An exposed phenylalanine, flanked by a tyrosine and a leucine-bearing loop, marked the site on the target, a chalcone isomerase family protein from an Omnitrophica bacterium. Beside this hydrophobic patch lay an arginine and several acidic residues.

The target sequence: MRPVIFVLIGFSIAMGIGDPARGNTYVYEGVAFDTKVRVAGEDLNLKGVALGKYALLFKVGVAALYGPSDPRLTSLQPPDRPLRLEIEYLMDISRERFIEAAMKTLRNQHSESTLRRYSNEIGRMHSFYRDVEKGDRYALTYHPTIGTTLELNGKFLGVVPSPEFARLYFGIWLGENPVSDSLREGLLGLK

The starting design, a 65-residue minibinder that met the site with two helices: MTREEYERVLAGFERAFRELEERTERELTAAGPGERARKKAEFSARFSELQGRYRAVKHAWARDN

Structure prediction before any mutation:
Amino acid sequence: MRPVIFVLIGFSIAMGIGDPARGNTYVYEGVAFDTKVRVAGEDLNLKGVALGKYALLFKVGVAALYGPSDPRLTSLQPPDRPLRLEIEYLMDISRERFIEAAMKTLRNQHSESTLRRYSNEIGRMHSFYRDVEKGDRYALTYHPTIGTTLELNGKFLGVVPSPEFARLYFGIWLGENPVSDSLREGLLGLK
Amino acid sequence: MTREEYERVLAGFERAFRELEERTERELTAAGPGERARKKAEFSARFSELQGRYRAVKHAWARDN
């Protein structure tokens, strides 16, 4: 419909046009993101940003997806390459609401038997969640030799090693029937 | 206030948020174009007020416990 697209990155590359585009920062919906991040010695590029909304109105958070620089990767999935999702929240949200939304999405995406197979990994990841306040930022980072790490405001909360879990869990935002279609479209650069 | 009482207060906020969210979605879905801007402003203000009260209760508890 009226998609929000990554236009500002082009301007950030055009240094010296009278804009303070220094520091390789991209601002979307009032939230700043680095255009590159480093994960276990590998540089990841900002691939997309999106605004998450709830109930047709309430701005929940602004998300950014980072992945390999290879433009031929049209499916930004674990398990062979690193992937990082950052979300800055625009409201106070309880940990229970995060877990509820994640489980609702996972149940829409997978059979009951599949979710039982991953129940320990899902439970472990959800044990890391904390209440957030407006301005807090989660980062979910996958690396093939580390697993899936959760951080809150840069602080390590825990890791789940399984690559298969990473594919399942990043699917909440990036897979079919995601938690939000508009988030997925923006994160993947689809409009 | 006890932890049990605090948890009941937080549950009340969760219920209030869900009710506001449901009403917002219902009324914005039913609204015509001329009404949507006004309804968005009204519901945004109500949501912001509820979020502020929620934050205040959590901060008061953390300060005292």

Every structure and change in binding described here came from computation rather than measurement. Each step applied edits to the binder that was best so far, called the reference.

Step 1 made Glu21→Phe, Thr24→Glu and Phe47→Trp. All three old residues lay against target Phe58, and Glu21 also formed a salt bridge with target Arg97. Computed binding went down sharply, and no reliable complex emerged. Two larger rings and a new charge may have overcrowded the patch, while phenylalanine could not keep the salt bridge.

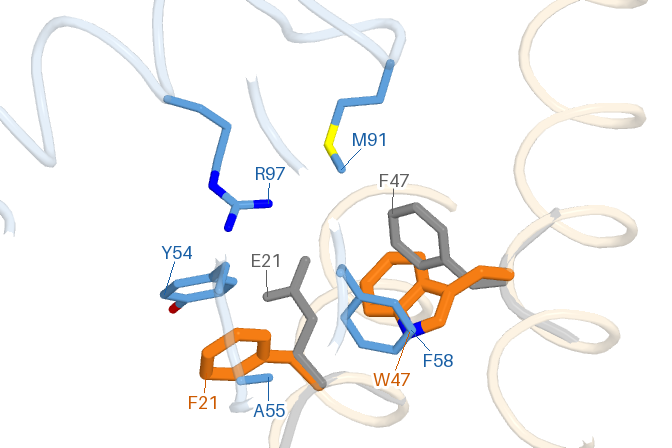
Glu21→Phe and Phe47→Trp near target Tyr54, Phe58, Met91 and Arg97, with old side chains gray, new ones orange and target residues blue. Each close-up shows one of several predicted models, with close polar atoms joined by dashes; the discussion ignores those that don't recur across predictions.

Step 2 combined Arg18→Lys, Lys40→Ala and Lys58→Leu. The old side chains had, respectively, paired with target Glu100, rested on target Leu57 and paired with target Asp92. Computed binding fell far below the reference, leaving the binder's placement uncertain. Alanine's short reach and leucine's lack of charge were plausible causes.

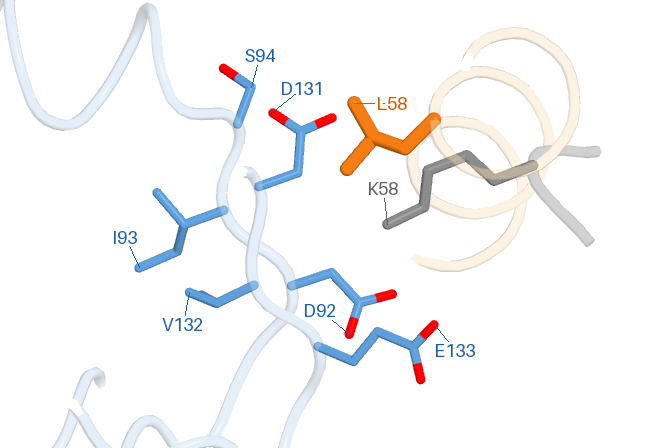
Lys58→Leu near target Asp92, Asp131 and Glu133.

In step 3, Glu19→Ala and Glu22→Asp altered two first-helix residues that had no consistent contact with the target. Computed binding held about level. Neither replacement found a partner, which probably explained the indifference, and the starting design remained the reference.

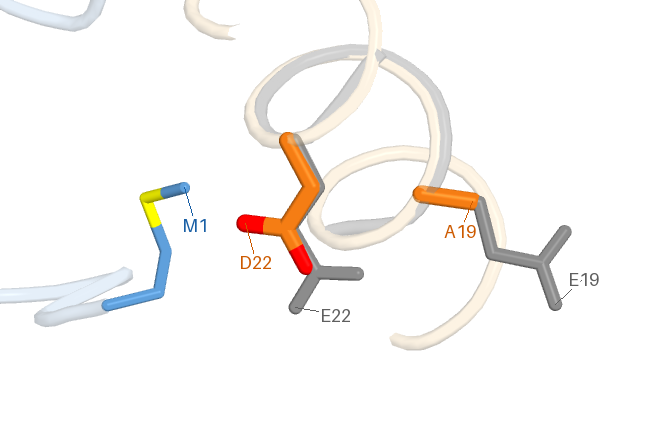
Glu19→Ala and Glu22→Asp, with target Met1.

Step 4 placed Arg55→Asn and Lys58→Glu on the second helix. Both old residues formed salt bridges with target Asp92, and Arg55 made another with target Glu133. Computed binding dropped steeply, with no dependable bound structure. Removing two positive charges and adding a negative one likely turned attraction to these acidic loops into repulsion.

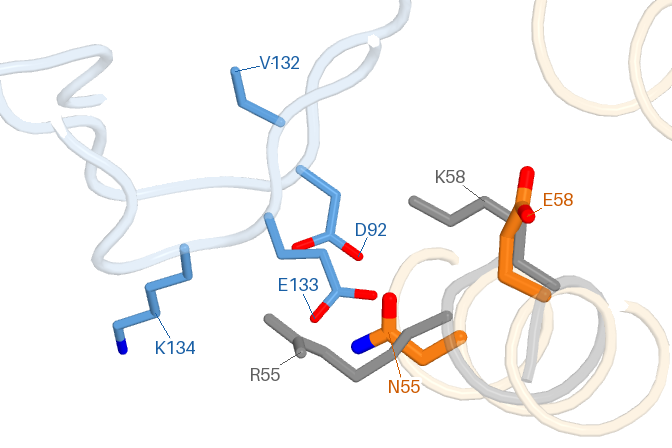
Arg55→Asn and Lys58→Glu beside target Asp92 and Glu133.

Step 5 introduced Phe43→Trp and Gln51→Phe. Phe43 had grazed target Leu57 and Phe58, while Gln51 lay against target Met91 and hydrogen-bonded to the backbone of target Asp92. Computed binding went down a long way. The binder was modelled in a different location, with Trp43 on target Asn24, Thr25 and Thr35, and Phe51 on target Tyr26 and Leu46 through Gly48. A phenyl ring could not supply the hydrogen bond, which may have helped fix the original position.

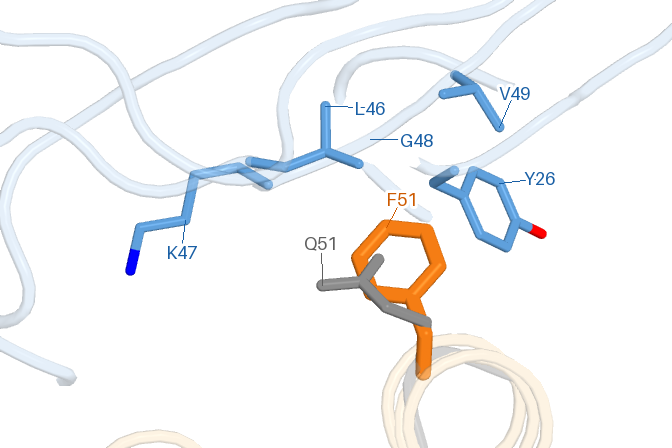
Gln51→Phe with target Tyr26, Leu46, Lys47 and Gly48.

Glu14→Tyr, Leu28→Gln and Gln51→Ser made up step 6. Glu14 had engaged target Ser94 and Arg97, Leu28 had covered target Leu56 and Leu57, and Gln51 had held the target backbone. The result was a large fall in computed binding and no clear docking position. A lost charge, a polar group against leucines and a shortened hydrogen-bonding side chain could each have contributed.

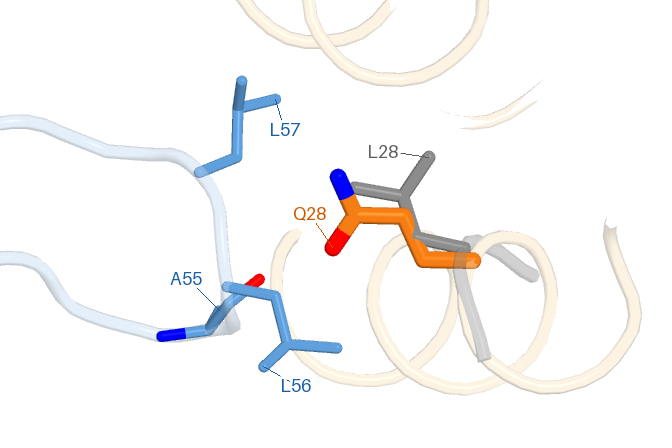
Leu28→Gln beside target Ala55, Leu56 and Leu57.

Step 7 joined Leu28→Ile, at the target's leucine pair, with Arg55→Asp and Lys58→Glu, at the two partners of target Asp92. Computed binding plunged, and the complex could not be modelled with confidence. As in step 4, acid facing acid was the likely problem, so little could be learned about isoleucine.

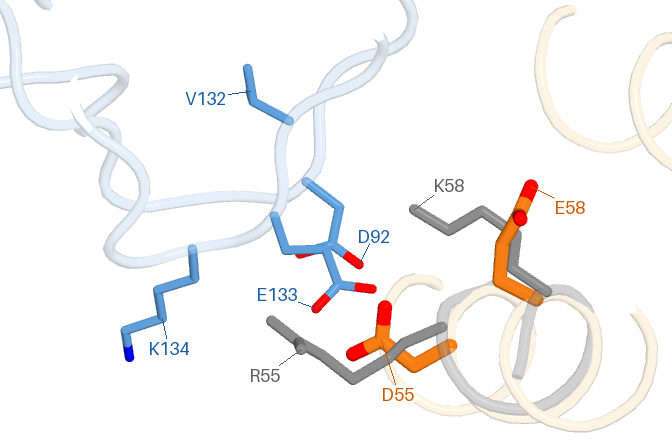
Arg55→Asp and Lys58→Glu near target Asp92 and Glu133.

Step 8 tried Phe17→Ser, Arg18→Gln and Arg55→Leu. Phe17 only brushed target Arg97, Arg18 paired with target Glu100, and Arg55 bridged target Asp92 and Glu133. Computed binding went down heavily, and no trustworthy arrangement was found. Neutralizing both arginines presumably cost their salt bridges, although it also removed the like charge that Arg18 held near target Arg97.

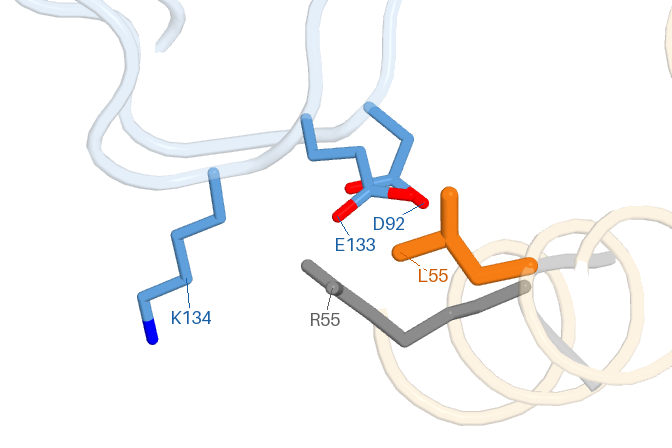
Arg55→Leu with target Asp92, Glu133 and Lys134.

Step 9 paired Glu14→Asp with Glu25→Arg. Glu14 had a hydrogen bond to target Ser94 and a salt bridge to target Arg97, while Glu25 leaned on target Ala55 and Leu56. Computed binding went down, though less than in the earlier losses. Arg25 kept the same neighbours, and binder Glu21 gained a hydrogen bond to target Tyr54. The shorter Asp14 still reached Ser94 but lost Arg97 and sat near target Glu96, suggesting that repulsion had replaced attraction.

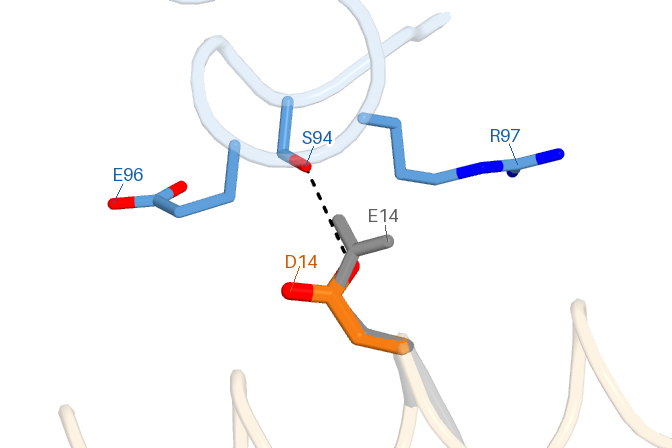
Glu14→Asp among target Ser94, Glu96 and Arg97.

In step 10 the edits were Glu21→Tyr and Phe47→Ile. Glu21 had touched target Tyr54, Phe58 and Arg97, and Phe47 had touched target Phe58 and Met91. Down went computed binding, by a wide margin, with the binder's position unresolved. This echoed step 1 in suggesting that a ring was a poor substitute for Glu21, although position 47 changed both times.

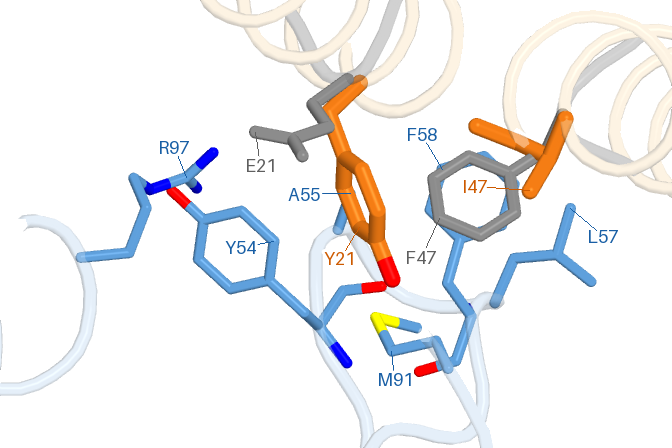
Glu21→Tyr and Phe47→Ile near target Tyr54, Phe58, Met91 and Arg97.

Step 11 brought Lys40→Arg, Phe47→Met and Arg55→Lys. Their respective target partners had been Leu57, Phe58 with Met91, and Asp92 with Glu133. Computed binding sank greatly, and no convincing complex formed. Since every charge was preserved, side-chain shape or hydrogen-bond geometry probably mattered at one or more of these positions.

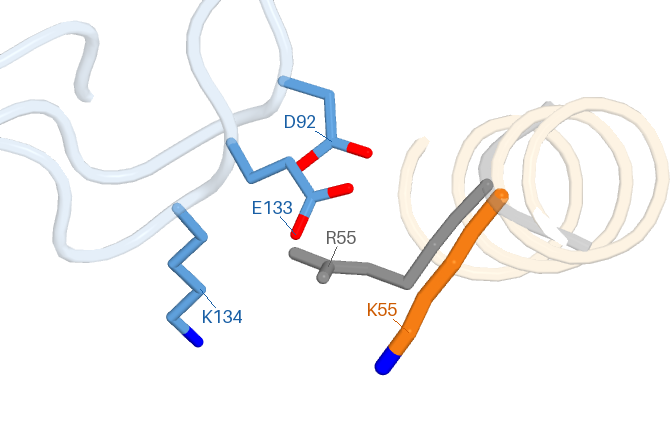
Arg55→Lys beside target Asp92 and Glu133.

Step 12 made Glu22→Asp, Phe47→His and Tyr54→Gln. Glu22 had no regular partner, Phe47 lay on target Phe58 and Met91, and the binder's Tyr54 rested on target Asp92. Computed binding went up, and all three edits entered the reference. His47 kept the old packing and added a hydrogen bond to the target's Tyr54, while Gln54 made no lasting contact. Binder Lys58 switched from target Asp92 to Asp131, and binder Arg55 lost its packing against Asp92 but kept that salt bridge. A flat ring able to hydrogen-bond may have suited the edge of the patch, but the rearranged charges could also have helped.

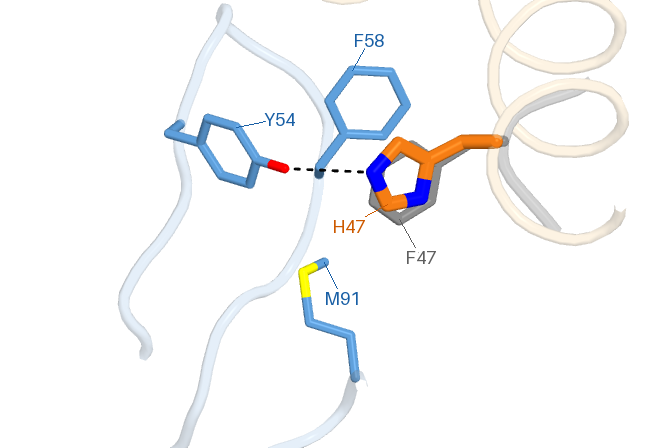
Phe47→His with target Tyr54, Phe58 and Met91.

Step 13 applied Phe17→Trp, Glu25→Thr and Gln51→Tyr to this new reference. Phe17 had skimmed target Arg97, Glu25 had lain along target Ala55 and Leu56, and Gln51 had bonded to the backbone of target Asp92. Computed binding fell sharply, and the model gave no firm placement. As in step 5, a bulky ring at position 51 may have been unable to reproduce glutamine's fit.

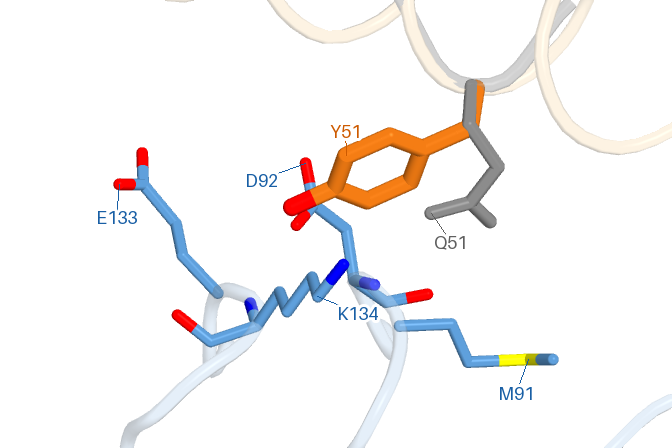
Gln51→Tyr near target Met91, Asp92 and Glu133.

Step 14 consisted of Glu25→Ala and Arg55→Lys. Glu25 had contacted target Ala55 and Leu56, while Arg55 paired with target Asp92 and lay against target Glu133. A large drop in computed binding followed, without a credible bound structure. Alanine may have left the hydrophobic loop uncovered, and lysine lacked arginine's broad, flat guanidinium group. Either could have been responsible.

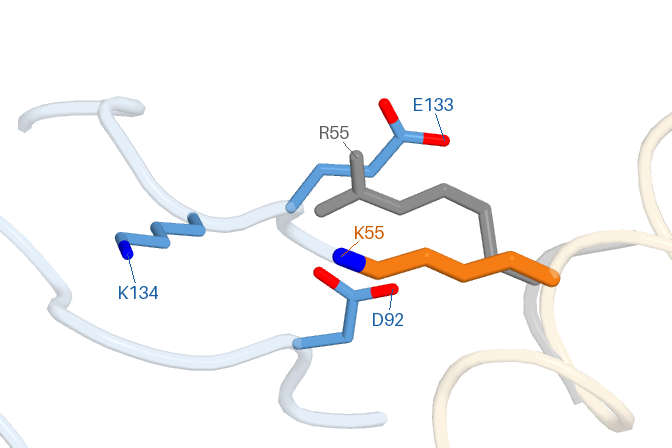
Arg55→Lys with target Asp92, Glu133 and Lys134.

Step 15 used Glu14→Ile, Arg18→Leu and Arg55→Asn, whose old side chains formed salt bridges with target Arg97, Glu100 and Asp92, respectively. Computed binding went far down, and the binder found no definite seat. The likely cause was the loss of charge pairing on both helices at once.

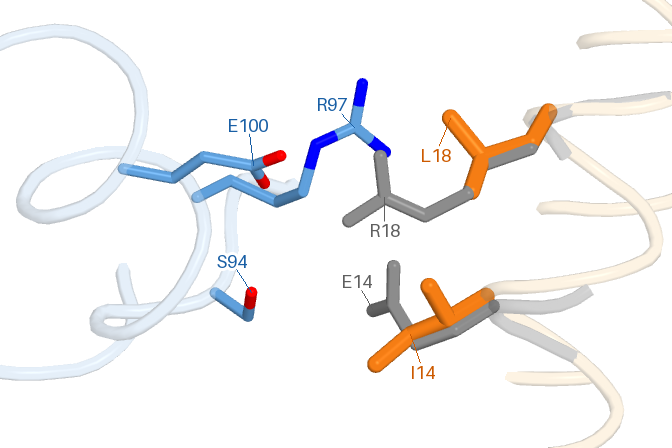
Glu14→Ile and Arg18→Leu near target Ser94, Arg97 and Glu100.

In step 16, Phe17→Leu replaced a residue in light contact with target Arg97, and Asp64→Asn replaced one near the binder's end with no persistent partner. Computed binding rose, and both edits were carried forward. Neither new residue touched the target consistently, so the contacts did not explain the gain.

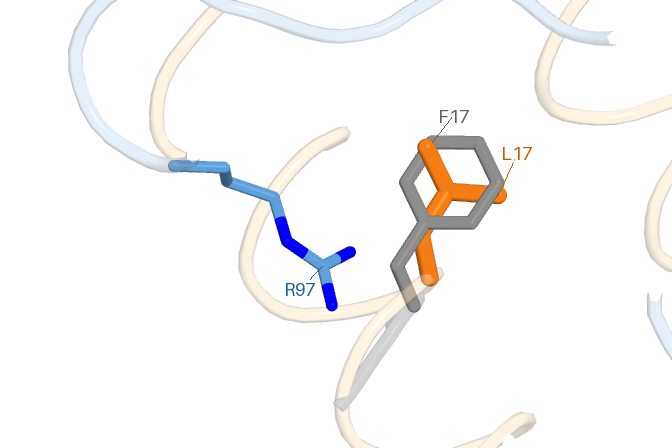
Phe17→Leu with target Arg97.

Step 17 combined Glu14→His, Gln51→Asn and Arg55→Lys. By then Glu14 only grazed target Ser94 and Arg97, while Gln51 and Arg55 both held target Asp92. Computed binding went down steeply. The binder shifted, with His14 hydrogen-bonding to target Glu100, Asn51 touching Asp92 without the backbone bond, and Lys55 pairing with target Glu133. Packing around target Leu56, Leu57 and Phe58 was also reshuffled. The new contacts apparently did not make up for the polar bonds lost at Asp92.

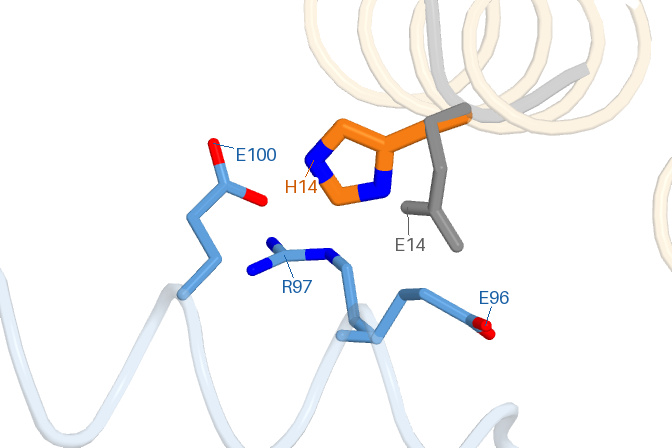
Glu14→His among target Glu96, Arg97 and Glu100.

The best design overall came from step 16 and carried Phe17→Leu, Glu22→Asp, Phe47→His, Tyr54→Gln and Asp64→Asn. Its computed binding stood far above that of the start, and its interface was predicted with confidence.

Its sequence: MTREEYERVLAGFERALRELEDRTERELTAAGPGERARKKAEFSARHSELQGRQRAVKHAWARNN

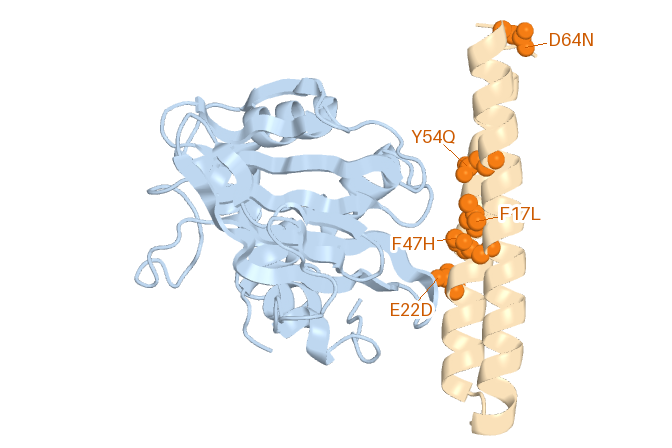
The whole final complex, with the target pale blue, the binder pale orange and side chains that differ from the start as orange spheres.

The predictions favored a binder that covered the target's hydrophobic patch and matched the charges around it. Binder Glu21, Thr24, Glu25, Leu28 and Lys40 packed along target residues Tyr54 through Phe58, with Glu21 also pairing with target Arg97. Binder position 47 appeared to suit a modest ring against target Phe58 and Met91, although the histidine's hydrogen bond was absent from the final model.

Among the polar contacts, the predictions favored binder Arg18 opposite target Glu100, Gln51 reaching the backbone of target Asp92, and Arg55, Lys58 and His59 facing target Asp92, Asp131 and Glu133, respectively. They disfavored designs with acids at binder positions 55 or 58, large rings at 21 or 51, shorter side chains at 51, or any tested replacement of Arg55, even lysine. Because the edits always came in groups, each of these preferences remained an inference.